The target is a FeoA family protein from Halanaerobium, and the sequence shown may be only one domain of it. FeoA proteins are small and are generally associated with bacterial uptake of ferrous iron.

Target sequence: MQLQKKLSLKNIPENSEAEILYVPEHSLLAPLGLRKGKKIKILSSQAWNGPLVVEIEGRQIALAKDIAKDILVRHEVLTHAAI

The binder is an antibody Fv, one VH and one VL domain, numbered sequentially along each chain.

Starting design: VH: QVQLPESGPRLVKPSETLSLTCSVSGESITSKGVLWTWIRQHPGKGLEWIGNIVHGIGTNYSPSLKTRLTISIDTSKNQFYLRLNSATAADTAVYYCARIKGIEIRGGGIVYAIDVWGQGTTVTVSS VL: DIVMTQSPLSLPVTPGEPASISCRSSQSLLGSDGNTYLDWYLQKPGQSPQLLIYLVSNRFSGVPDRFSGSGSGTYFTLKISRVEAEDVGVYYCMQSLGGSLTFGQGTKVEIK

A model of the two together, with the target as the first chain:
Amino acid sequence: MQLQKKLSLKNIPENSEAEILYVPEHSLLAPLGLRKGKKIKILSSQAWNGPLVVEIEGRQIALAKDIAKDILVRHEVLTHAAI
Amino acid sequence: QVQLPESGPRLVKPSETLSLTCSVSGESITSKGVLWTWIRQHPGKGLEWIGNIVHGIGTNYSPSLKTRLTISIDTSKNQFYLRLNSATAADTAVYYCARIKGIEIRGGGIVYAIDVWGQGTTVTVSS
Amino acid sequence: DIVMTQSPLSLPVTPGEPASISCRSSQSLLGSDGNTYLDWYLQKPGQSPQLLIYLVSNRFSGVPDRFSGSGSGTYFTLKISRVEAEDVGVYYCMQSLGGSLTFGQGTKVEIK
């Protein structure tokens, strides 16, 4: 049984779900629907290239990975050291 | 003053790709605090949000269109684009580009509203 | 998606008289930051929409003070204290609480 951990959104594997804990202020992520408390599903995550694609409330959002790294989430099945 | 003229073909055949351009004037498309947005209005019906793009951050697509939709930016031309694959008659509409911009509110917060609309361009999908 | 429902859908008015438009949302538009994410737009005949009111009651720059908004939670009202001929058009409420934007059906205001 793994403990829940605060992780960067960039590091959450495909087909996993997470809850947003922190979003940088003045980042325009809130109007994109990326807000604290929202649940997200990772649709596509390539390890080194391309955007992170997520689903929130039925919407599809593609995020630059350097933006995604600053979003902190809670994920029950993943350890922080996946990097 | 910011203006957002739309352009592109007025007639699209079914199954083909609907492609539109928004030419941003009076402001850089890379301006901070802005979401570049597509909205459409079906004949005799109300307004439907399509999606938005934020330069350097990402895109946000409506649930009904996400599988067919691409929104992109060309910073060298100061333009953003709508591509909607596999067009059907249901895609017949007036298409608007729009700007969502942060507005400072009392208490120091920022909220976002659509403060500039393009003039609209009619696209007909007909066999 | 949050469904926005306007009433009435057609509103004939006499110039100089008040007008009132209501908007209901399928869920509360109160955000965790304490703001309520309800905006009003006007589309005059032959024109694109324009912002009238944001966050329930804040008039956008250049909007006359005869326009006022009120409401909370799931029920909202736009009022015109004295209708002028230039106020004709279709009025839309819109929610921006989520990342999706959804509009009411519109209320067509026209001179009797």
């Amino acid at each position: 049984m793994q403990l829940q951990k605060k992780l960067s959104l960039k590091n959450i594997p495909e087909n996993s779900e997470a809850e947003i804990l922190y979003v940088p202020e003045h980042s325009l992520l809130a109007p994109l629907g990326l807000r604290k408390g929202k649940k997200i599903k990772i649709l596509s995550s390539q390890a080194w290239n391309g955007p992170l694609v997520v689903e929130i409330e039925g919407r599809q959002i593609a995020l630059a990975k350097d933006i995604a790294k600053d979003i902190l989430v809670r994920h029950e099945v993943l350890t922080h050291a996946a990097i | 003053q910011v203006q957002l003229p739309e352009s592109g073909p007025r007639l699209v055949k079914p199954s083909e790709t609907l492609s539109l351009t928004c030419s941003v004037s009076g402001e850089s498309i890379t301006s901070k605090g802005v979401l570049w947005t597509w909205i459409r209005q079906h004949p005799g019906k109300g307004l439907e949000w399509i999606g938005n793009i934020v330069h350097g951050i990402g895109t946000n697509y409506s649930p009904s269109l996400k599988t067919r939709l691409t929104i992109s930016i060309d910073t060298s031309k100061n333009q953003f684009y709508l591509r909607l694959n596999s067009a059907t008659a249901a895609d017949t509409a007036v298409y608007y580009c729009a700007r969502i911009k942060g507005i400072e509110i009392r208490g120091g917060g920022i909220v976002y509203a659509i403060d500039v609309w393009g003039q609209g361009t009619t696209v007909t999908v007909s066999s | 998606d949050i469904v926005m429902t306007q009433s009435p859908l057609s509103l004939p008015v006499t110039p100089g008289e008040p007008a009132s438009i209501s908007c209901r949302s399928s869920q509360s538009l109160l955000g965790s930051d304490g703001n309520t994410y309800l905006d009003w737009y006007l589309q005059k005949p032959g024109q694109s929409p324009q912002l009238l009111i944001y966050l329930v009651s804040n008039r956008f720059s250049g909007v006359p003070d005869r326009f006022s908004g009120s409401g909370s939670g799931t029920y909202f009202t736009l009022k015109i204290s004295r209708v002028e001929a230039e106020d004709v058009g279709v009025y839309y409420c819109m929610q921006s609480l989520g990342g999706s934007l959804t509009f009411g059906q519109g209320t067509k205001v026209e001179i009797k």

The site on the target has two characters. One part is greasy: L28, P31 and L32 around a short helix, with I67 close by. The other is a strand running from G58 to L63, flanked by charged residues: R35, K38, E55, E57 and R59.

In the starting design, VH does most of the work. L35 sits against P31 and L32, V54 against L28 and L32, I57 against L28 and I67, and Y112 against L28 and P31. The CDR-H2 backbone pairs with the target at Q60, A62 and A64, through VH Y61, T59 and I57. VH N60 hydrogen-bonds to R59, and VH K66 forms a salt bridge with E55. VL contributes less: a backbone hydrogen bond from L97 to R35, and S100 resting on R59. All of this, structures and outcomes alike, is computed by a prediction model; no experiment has tested it.

## Step 1: VH T59V

The interface with the target after VH T59V is predicted to be about as stable as before. T59 lies in CDR-H2, where its backbone hydrogen-bonds with the backbone of A62. V59 keeps that bond and adds side-chain contact with A62. Valine is close to threonine in size, which probably explains why so little changes. The starting design remains the running best.

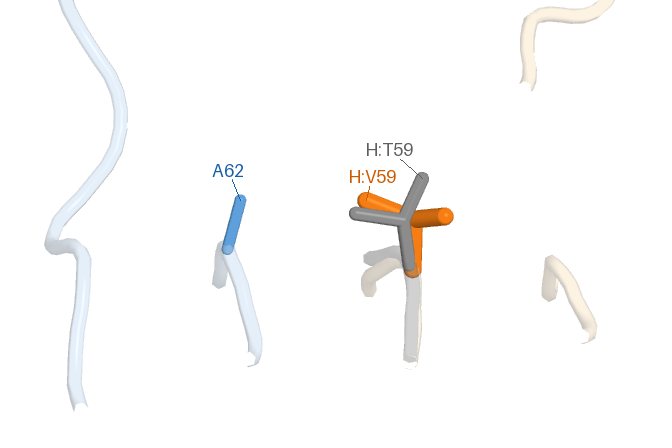
VH T59V beside target residue A62, with the old side chain in gray, the new one in orange and the target in blue. These views use one predicted model apiece and draw its polar contacts as dashes; the text follows the consensus of the predictions, so the two can differ.

## Step 2: VH Y112V, VL Y37D and VL G99P

Think of this trio as a large predicted downgrade to binding. Before it, VH Y112 in CDR-H3 covers L28 and P31, VL Y37 grazes R35, and VL G99 lightly meets P31, L32, G33 and R59. With all three substitutions in place, the model cannot settle on a reliable placement, so there are no new contacts to read. Valine gives up the broad aromatic ring of Y112, a plausible contributor, but the three changes cannot be separated. The starting design stays the running best.

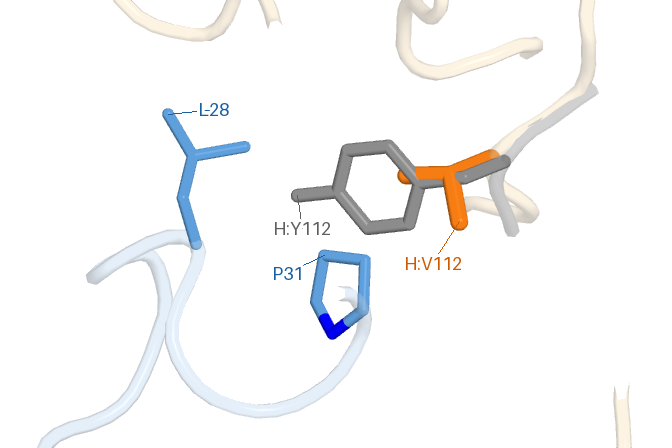
VH Y112V laid onto the earlier design's pose, with target residues L28 and P31.

## Step 3: VH V54T

Binding to the target under VH V54T is predicted to be severely impaired. V54, in CDR-H2, nestles against L28 and L32. Threonine has nearly the same size but carries a hydroxyl, and the modelled complex loses its dependable pose. With only one residue changed, the inference is fairly direct: a polar group probably suits this greasy spot poorly. The starting design is kept.

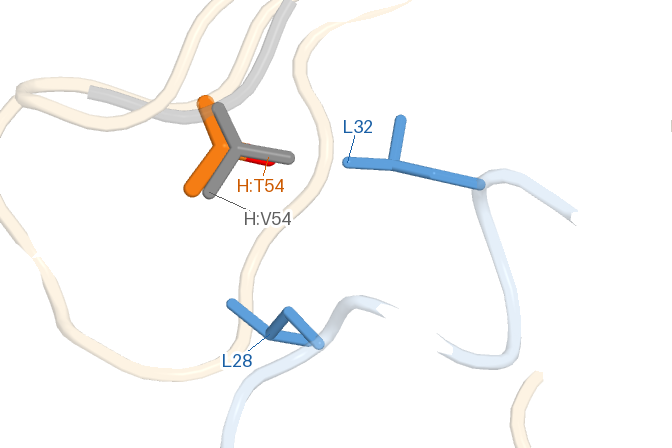
VH V54T laid onto the earlier design's pose, with target residues L28 and L32.

## Step 4: VH G56L, VL L97I and VL G99F

Status of this trio: predicted affinity far below the running best. VH G56 only skims A64 and I67, VL L97 offers its backbone to R35, and VL G99 brushes P31, L32, G33 and R59. None of these contacts can be traced in the variant, whose placement is uncertain. Two glycines become bulky residues, so crowding is a reasonable suspicion, though no single substitution can be blamed. The starting design carries on.

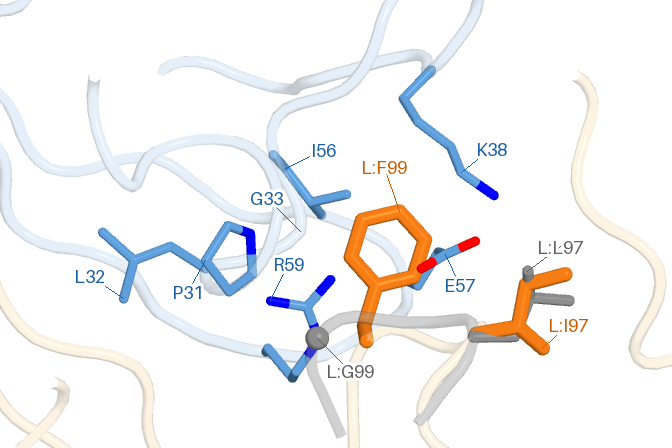
VL G99F and VL L97I laid onto the earlier design's pose, with target residues P31, L32, G33, K38, I56, E57 and R59.

## Step 5: VL G99K

Introduced into the running best, VL G99K is predicted to produce a large loss in binding to the target. This time G99 changes alone. Glycine makes only light contact with P31, L32, G33 and R59, and with lysine there the model finds no trustworthy pose. The likely problem is bulk where the binder has almost no side chain, which would also fit the proline and phenylalanine combinations. The starting design remains the running best.

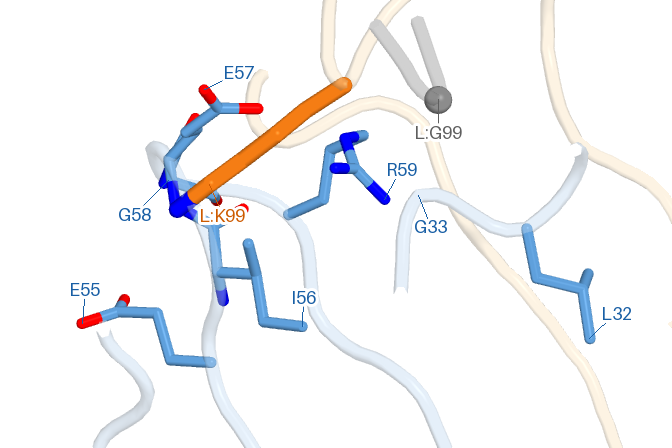
VL G99K laid onto the earlier design's pose, with target residues L32, G33, E55, I56, E57, G58 and R59.

## Step 6: VH T59E

The interface with the target after VH T59E is predicted to be far less stable. The residue that accepted valine in step 1 now receives a negative charge. The original backbone bond to A62 can no longer be placed with confidence. A62 offers a charged side chain nothing to pair with, which plausibly separates glutamate from uncharged valine. The starting design is retained.

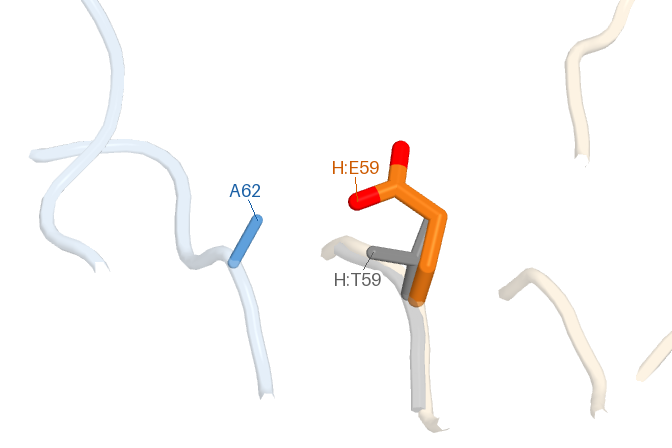
VH T59E laid onto the earlier design's pose, with target residue A62.

## Step 7: VH V54W, VH T59M and VL G98K

Think of this combination as another large downgrade to predicted binding. V54 starts against L28 and L32, T59 pairs with the backbone of A62, and VL G98, in CDR-L3, sits at the edge of E57. Lysine could in principle complement E57, but the model gives no reliable pose in which to see it. Tryptophan is much larger than valine and may not fit, yet the three effects remain entangled. The starting design is still the running best.

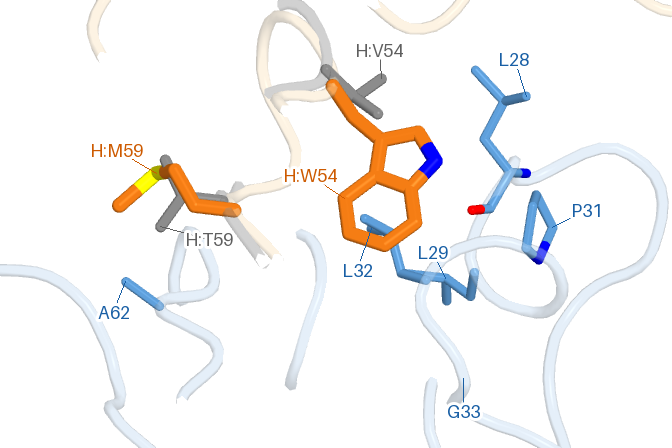
VH V54W and VH T59M laid onto the earlier design's pose, with target residues L28, L29, P31, L32, G33 and A62.

## Step 8: VL G98D

Binding to the target under VL G98D is predicted to be improved. Glycine merely skirts E57. Aspartate forms salt bridges with R35 and K38, lies against K38, and makes a backbone hydrogen bond to R59. It also sits close to the like-charged E57, a possible cost. The gain plausibly comes from placing a negative charge between two positive ones. This variant becomes the running best, so D98 is carried forward.

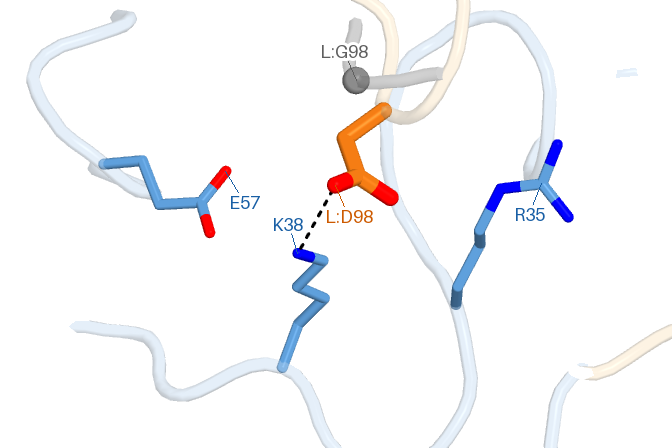
VL G98D with target residues R35, K38 and E57.

## Step 9: VH Y112F

Status of VH Y112F: predicted affinity diminished versus the running best. The substitution removes one hydroxyl and keeps the ring. F112 still covers L28 and P31, and VL S100 even settles more firmly on R59. The listed contacts therefore do not explain the loss; they show only that the ring alone does not match tyrosine here. Y112 stays, and the D98 design remains the running best.

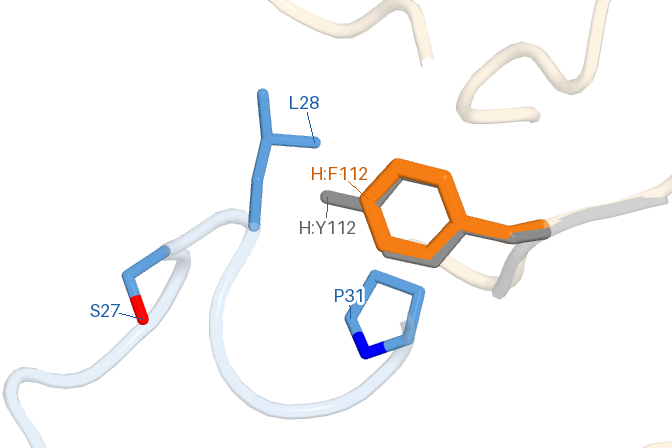
VH Y112F with target residues S27, L28 and P31.

## Step 10: VH N60S, VL D98G and VL S100T

Introduced into the running best, this trio is predicted to produce a large loss in binding to the target. N60 lies against L32 and I61, and its side chain hydrogen-bonds to R59 and to the backbone of L32. D98 holds R35 and K38, while S100 just reaches R59. The variant has no dependable pose. D98G gives up the charge pairing, but glycine there was compatible with a confident complex before step 8, so reversal alone is unlikely to account for the collapse. The running best is unchanged.

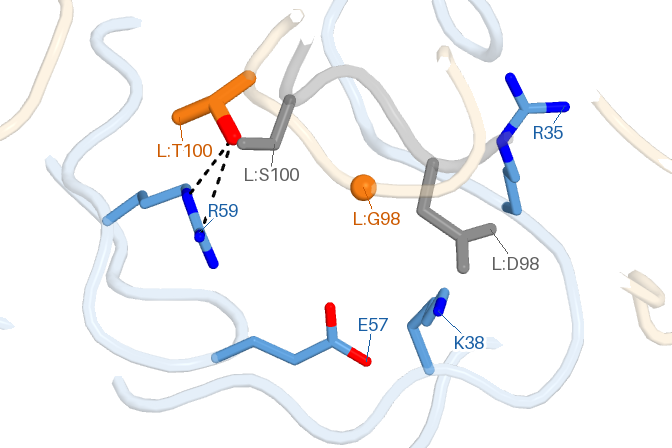
VL D98G and VL S100T laid onto the earlier design's pose, with target residues R35, K38, E57 and R59.

## Step 11: VH G33D, VH Y61I and VH Y112L

The interface with the target after these three substitutions is predicted to be far less stable. G33, in CDR-H1, touches L28 only in passing. Y61 pairs backbone to backbone with Q60, and Y112 covers L28 and P31. The model places none of the replacements reliably. Leucine, like valine in step 2, lacks an aromatic ring at 112, which may matter, but the other two changes blur the reading. The D98 design is kept.

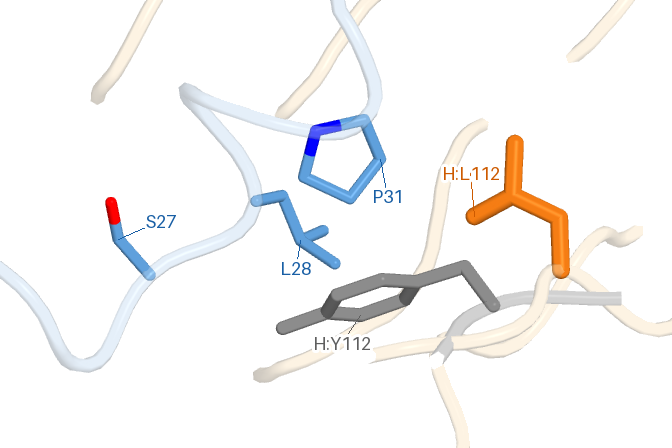
VH Y112L laid onto the earlier design's pose, with target residues S27, L28 and P31.

## Step 12: VH I57E, VL D33Q and VL Y37E

Think of this trio as a large downgrade to predicted binding. I57 fills a greasy patch formed by L28 and I67 and pairs with the backbone of A64. VL D33 and Y37 both lie at the fringe of R35. Once all three change, the complex has no trustworthy pose. A charged glutamate among greasy neighbors is a plausible culprit, though not an isolated one. The D98 design remains the running best.

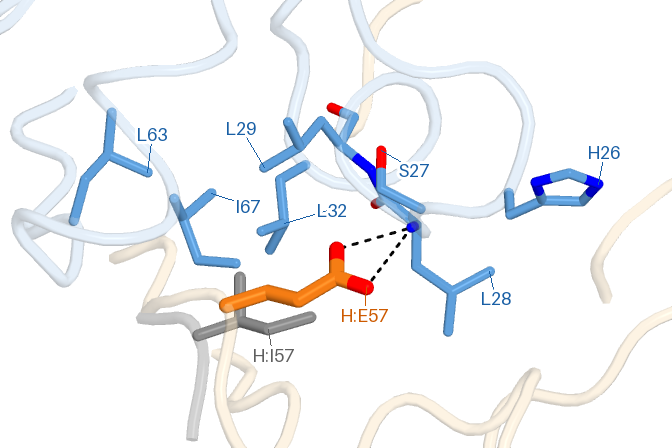
VH I57E laid onto the earlier design's pose, with target residues H26, S27, L28, L29, L32, L63 and I67.

## Step 13: VL S100L

Binding to the target under VL S100L is predicted to be impaired. Serine makes slight contact with R59; leucine leans against it more fully. More contact thus accompanies a worse outcome, and the contacts do not say why. S100 stays, as does the running best.

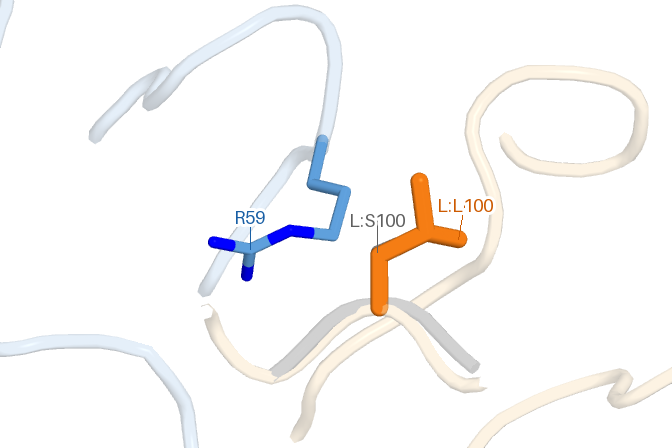
VL S100L with target residue R59.

## Step 14: VH T59V, VL L97K and VL S100R

Status of this trio: predicted affinity far below the running best. T59 pairs with the backbone of A62, L97 now only skims R35, and S100 sits lightly at R59. The variant yields no reliable pose. T59V is neutral by itself in the starting design, so suspicion shifts toward VL, where lysine and arginine bring positive charge near R35 and R59. That remains an inference, since neither is tested alone. The D98 design carries on.

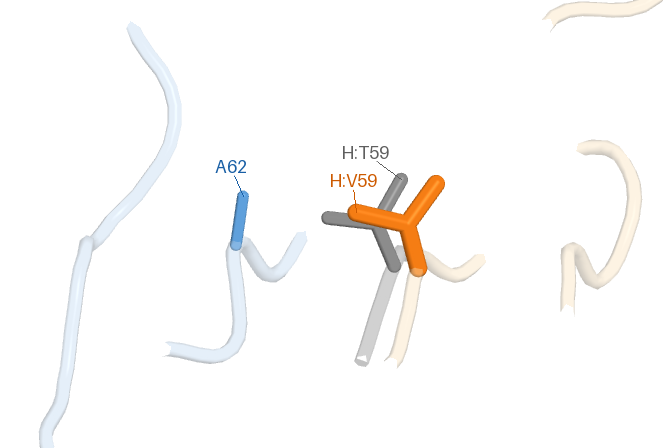
VH T59V laid onto the earlier design's pose, with target residue A62.

## Step 15: VL L101W

Introduced into the running best, VL L101W is predicted to produce a gain in binding to the target. L101, at the end of CDR-L3, has no lasting contact with the target, and W101 gains only a light one with P31. A large aromatic side chain can suit a proline, but so faint a contact hardly explains the improvement. W101 joins D98 in the new running best.

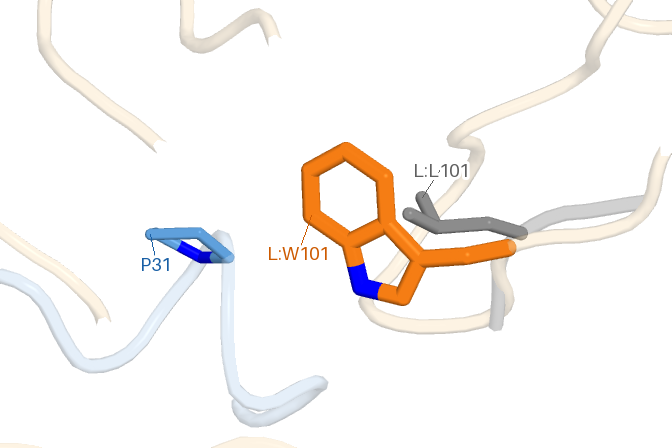
VL L101W with target residue P31.

## Step 16: VH T59Y, VH I110T and VL S32W

The interface with the target after these three substitutions is predicted to be more stable. Y59 keeps the backbone bond to A62, adds a hydrogen bond to Q60, and lies over Q60 and A62. W32, in CDR-L1, replaces a serine that had no steady contact and now rests on R35. Position 110 in CDR-H3 has no steady target contact before or after. VH Y61 also gains contact with Q60. The larger aromatic surfaces plausibly help, but the credit cannot be divided. All three substitutions enter the running best.

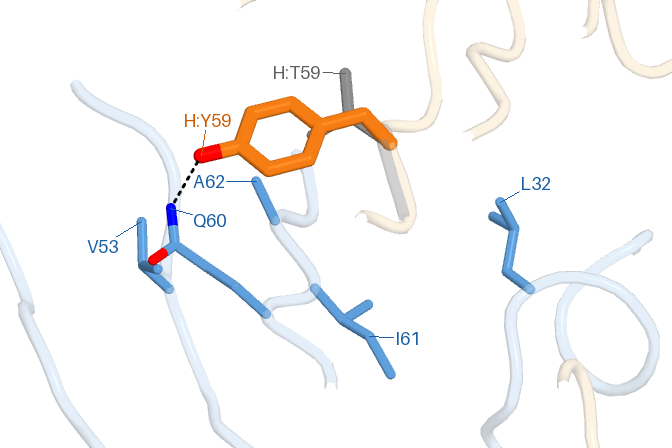
VH T59Y with target residues L32, V53, Q60, I61 and A62.

## The final design

The design from step 16 is the overall best, predicted to bind far better than the start. It carries VH T59Y and I110T, and VL S32W, G98D and L101W.

Final design: VH: QVQLPESGPRLVKPSETLSLTCSVSGESITSKGVLWTWIRQHPGKGLEWIGNIVHGIGYNYSPSLKTRLTISIDTSKNQFYLRLNSATAADTAVYYCARIKGIEIRGGGTVYAIDVWGQGTTVTVSS VL: DIVMTQSPLSLPVTPGEPASISCRSSQSLLGWDGNTYLDWYLQKPGQSPQLLIYLVSNRFSGVPDRFSGSGSGTYFTLKISRVEAEDVGVYYCMQSLDGSWTFGQGTKVEIK

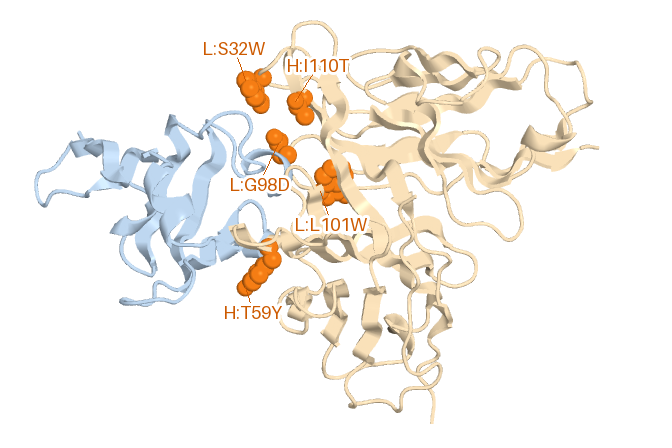
The whole final complex, with the target in pale blue, the binder in pale orange and the side chains that differ from the start as orange spheres.

## What this target wants from a binder

The predictions favor a greasy VH surface over L28, P31, L32 and I67. At VH 54, valine is the safe choice: threonine fails alone, and tryptophan fails in company. Isoleucine at 57 deserves keeping, though glutamate was tried only alongside other changes. At 112, tyrosine is preferred even to phenylalanine; valine and leucine appear only in failed combinations.

Along the strand, VH 59 should keep its backbone pairing with A62. Valine is neutral alone, glutamate is strongly disfavored, and tyrosine belongs to a winning set. VH N60 and K66 make sensible polar contacts with the target, but K66 is never varied and N60 changes only within a losing trio.

On VL, position 98 favors aspartate, whose negative charge answers R35 and K38. Position 99 should stay glycine: lysine fails alone, and larger residues fail in combinations. At 100, serine is preferred to leucine, while added positive charge near R35 and R59 looks risky but is not isolated. Tryptophan at 101 is favored for reasons the contacts leave mostly open, and tryptophan at 32 is promising but unproven by itself.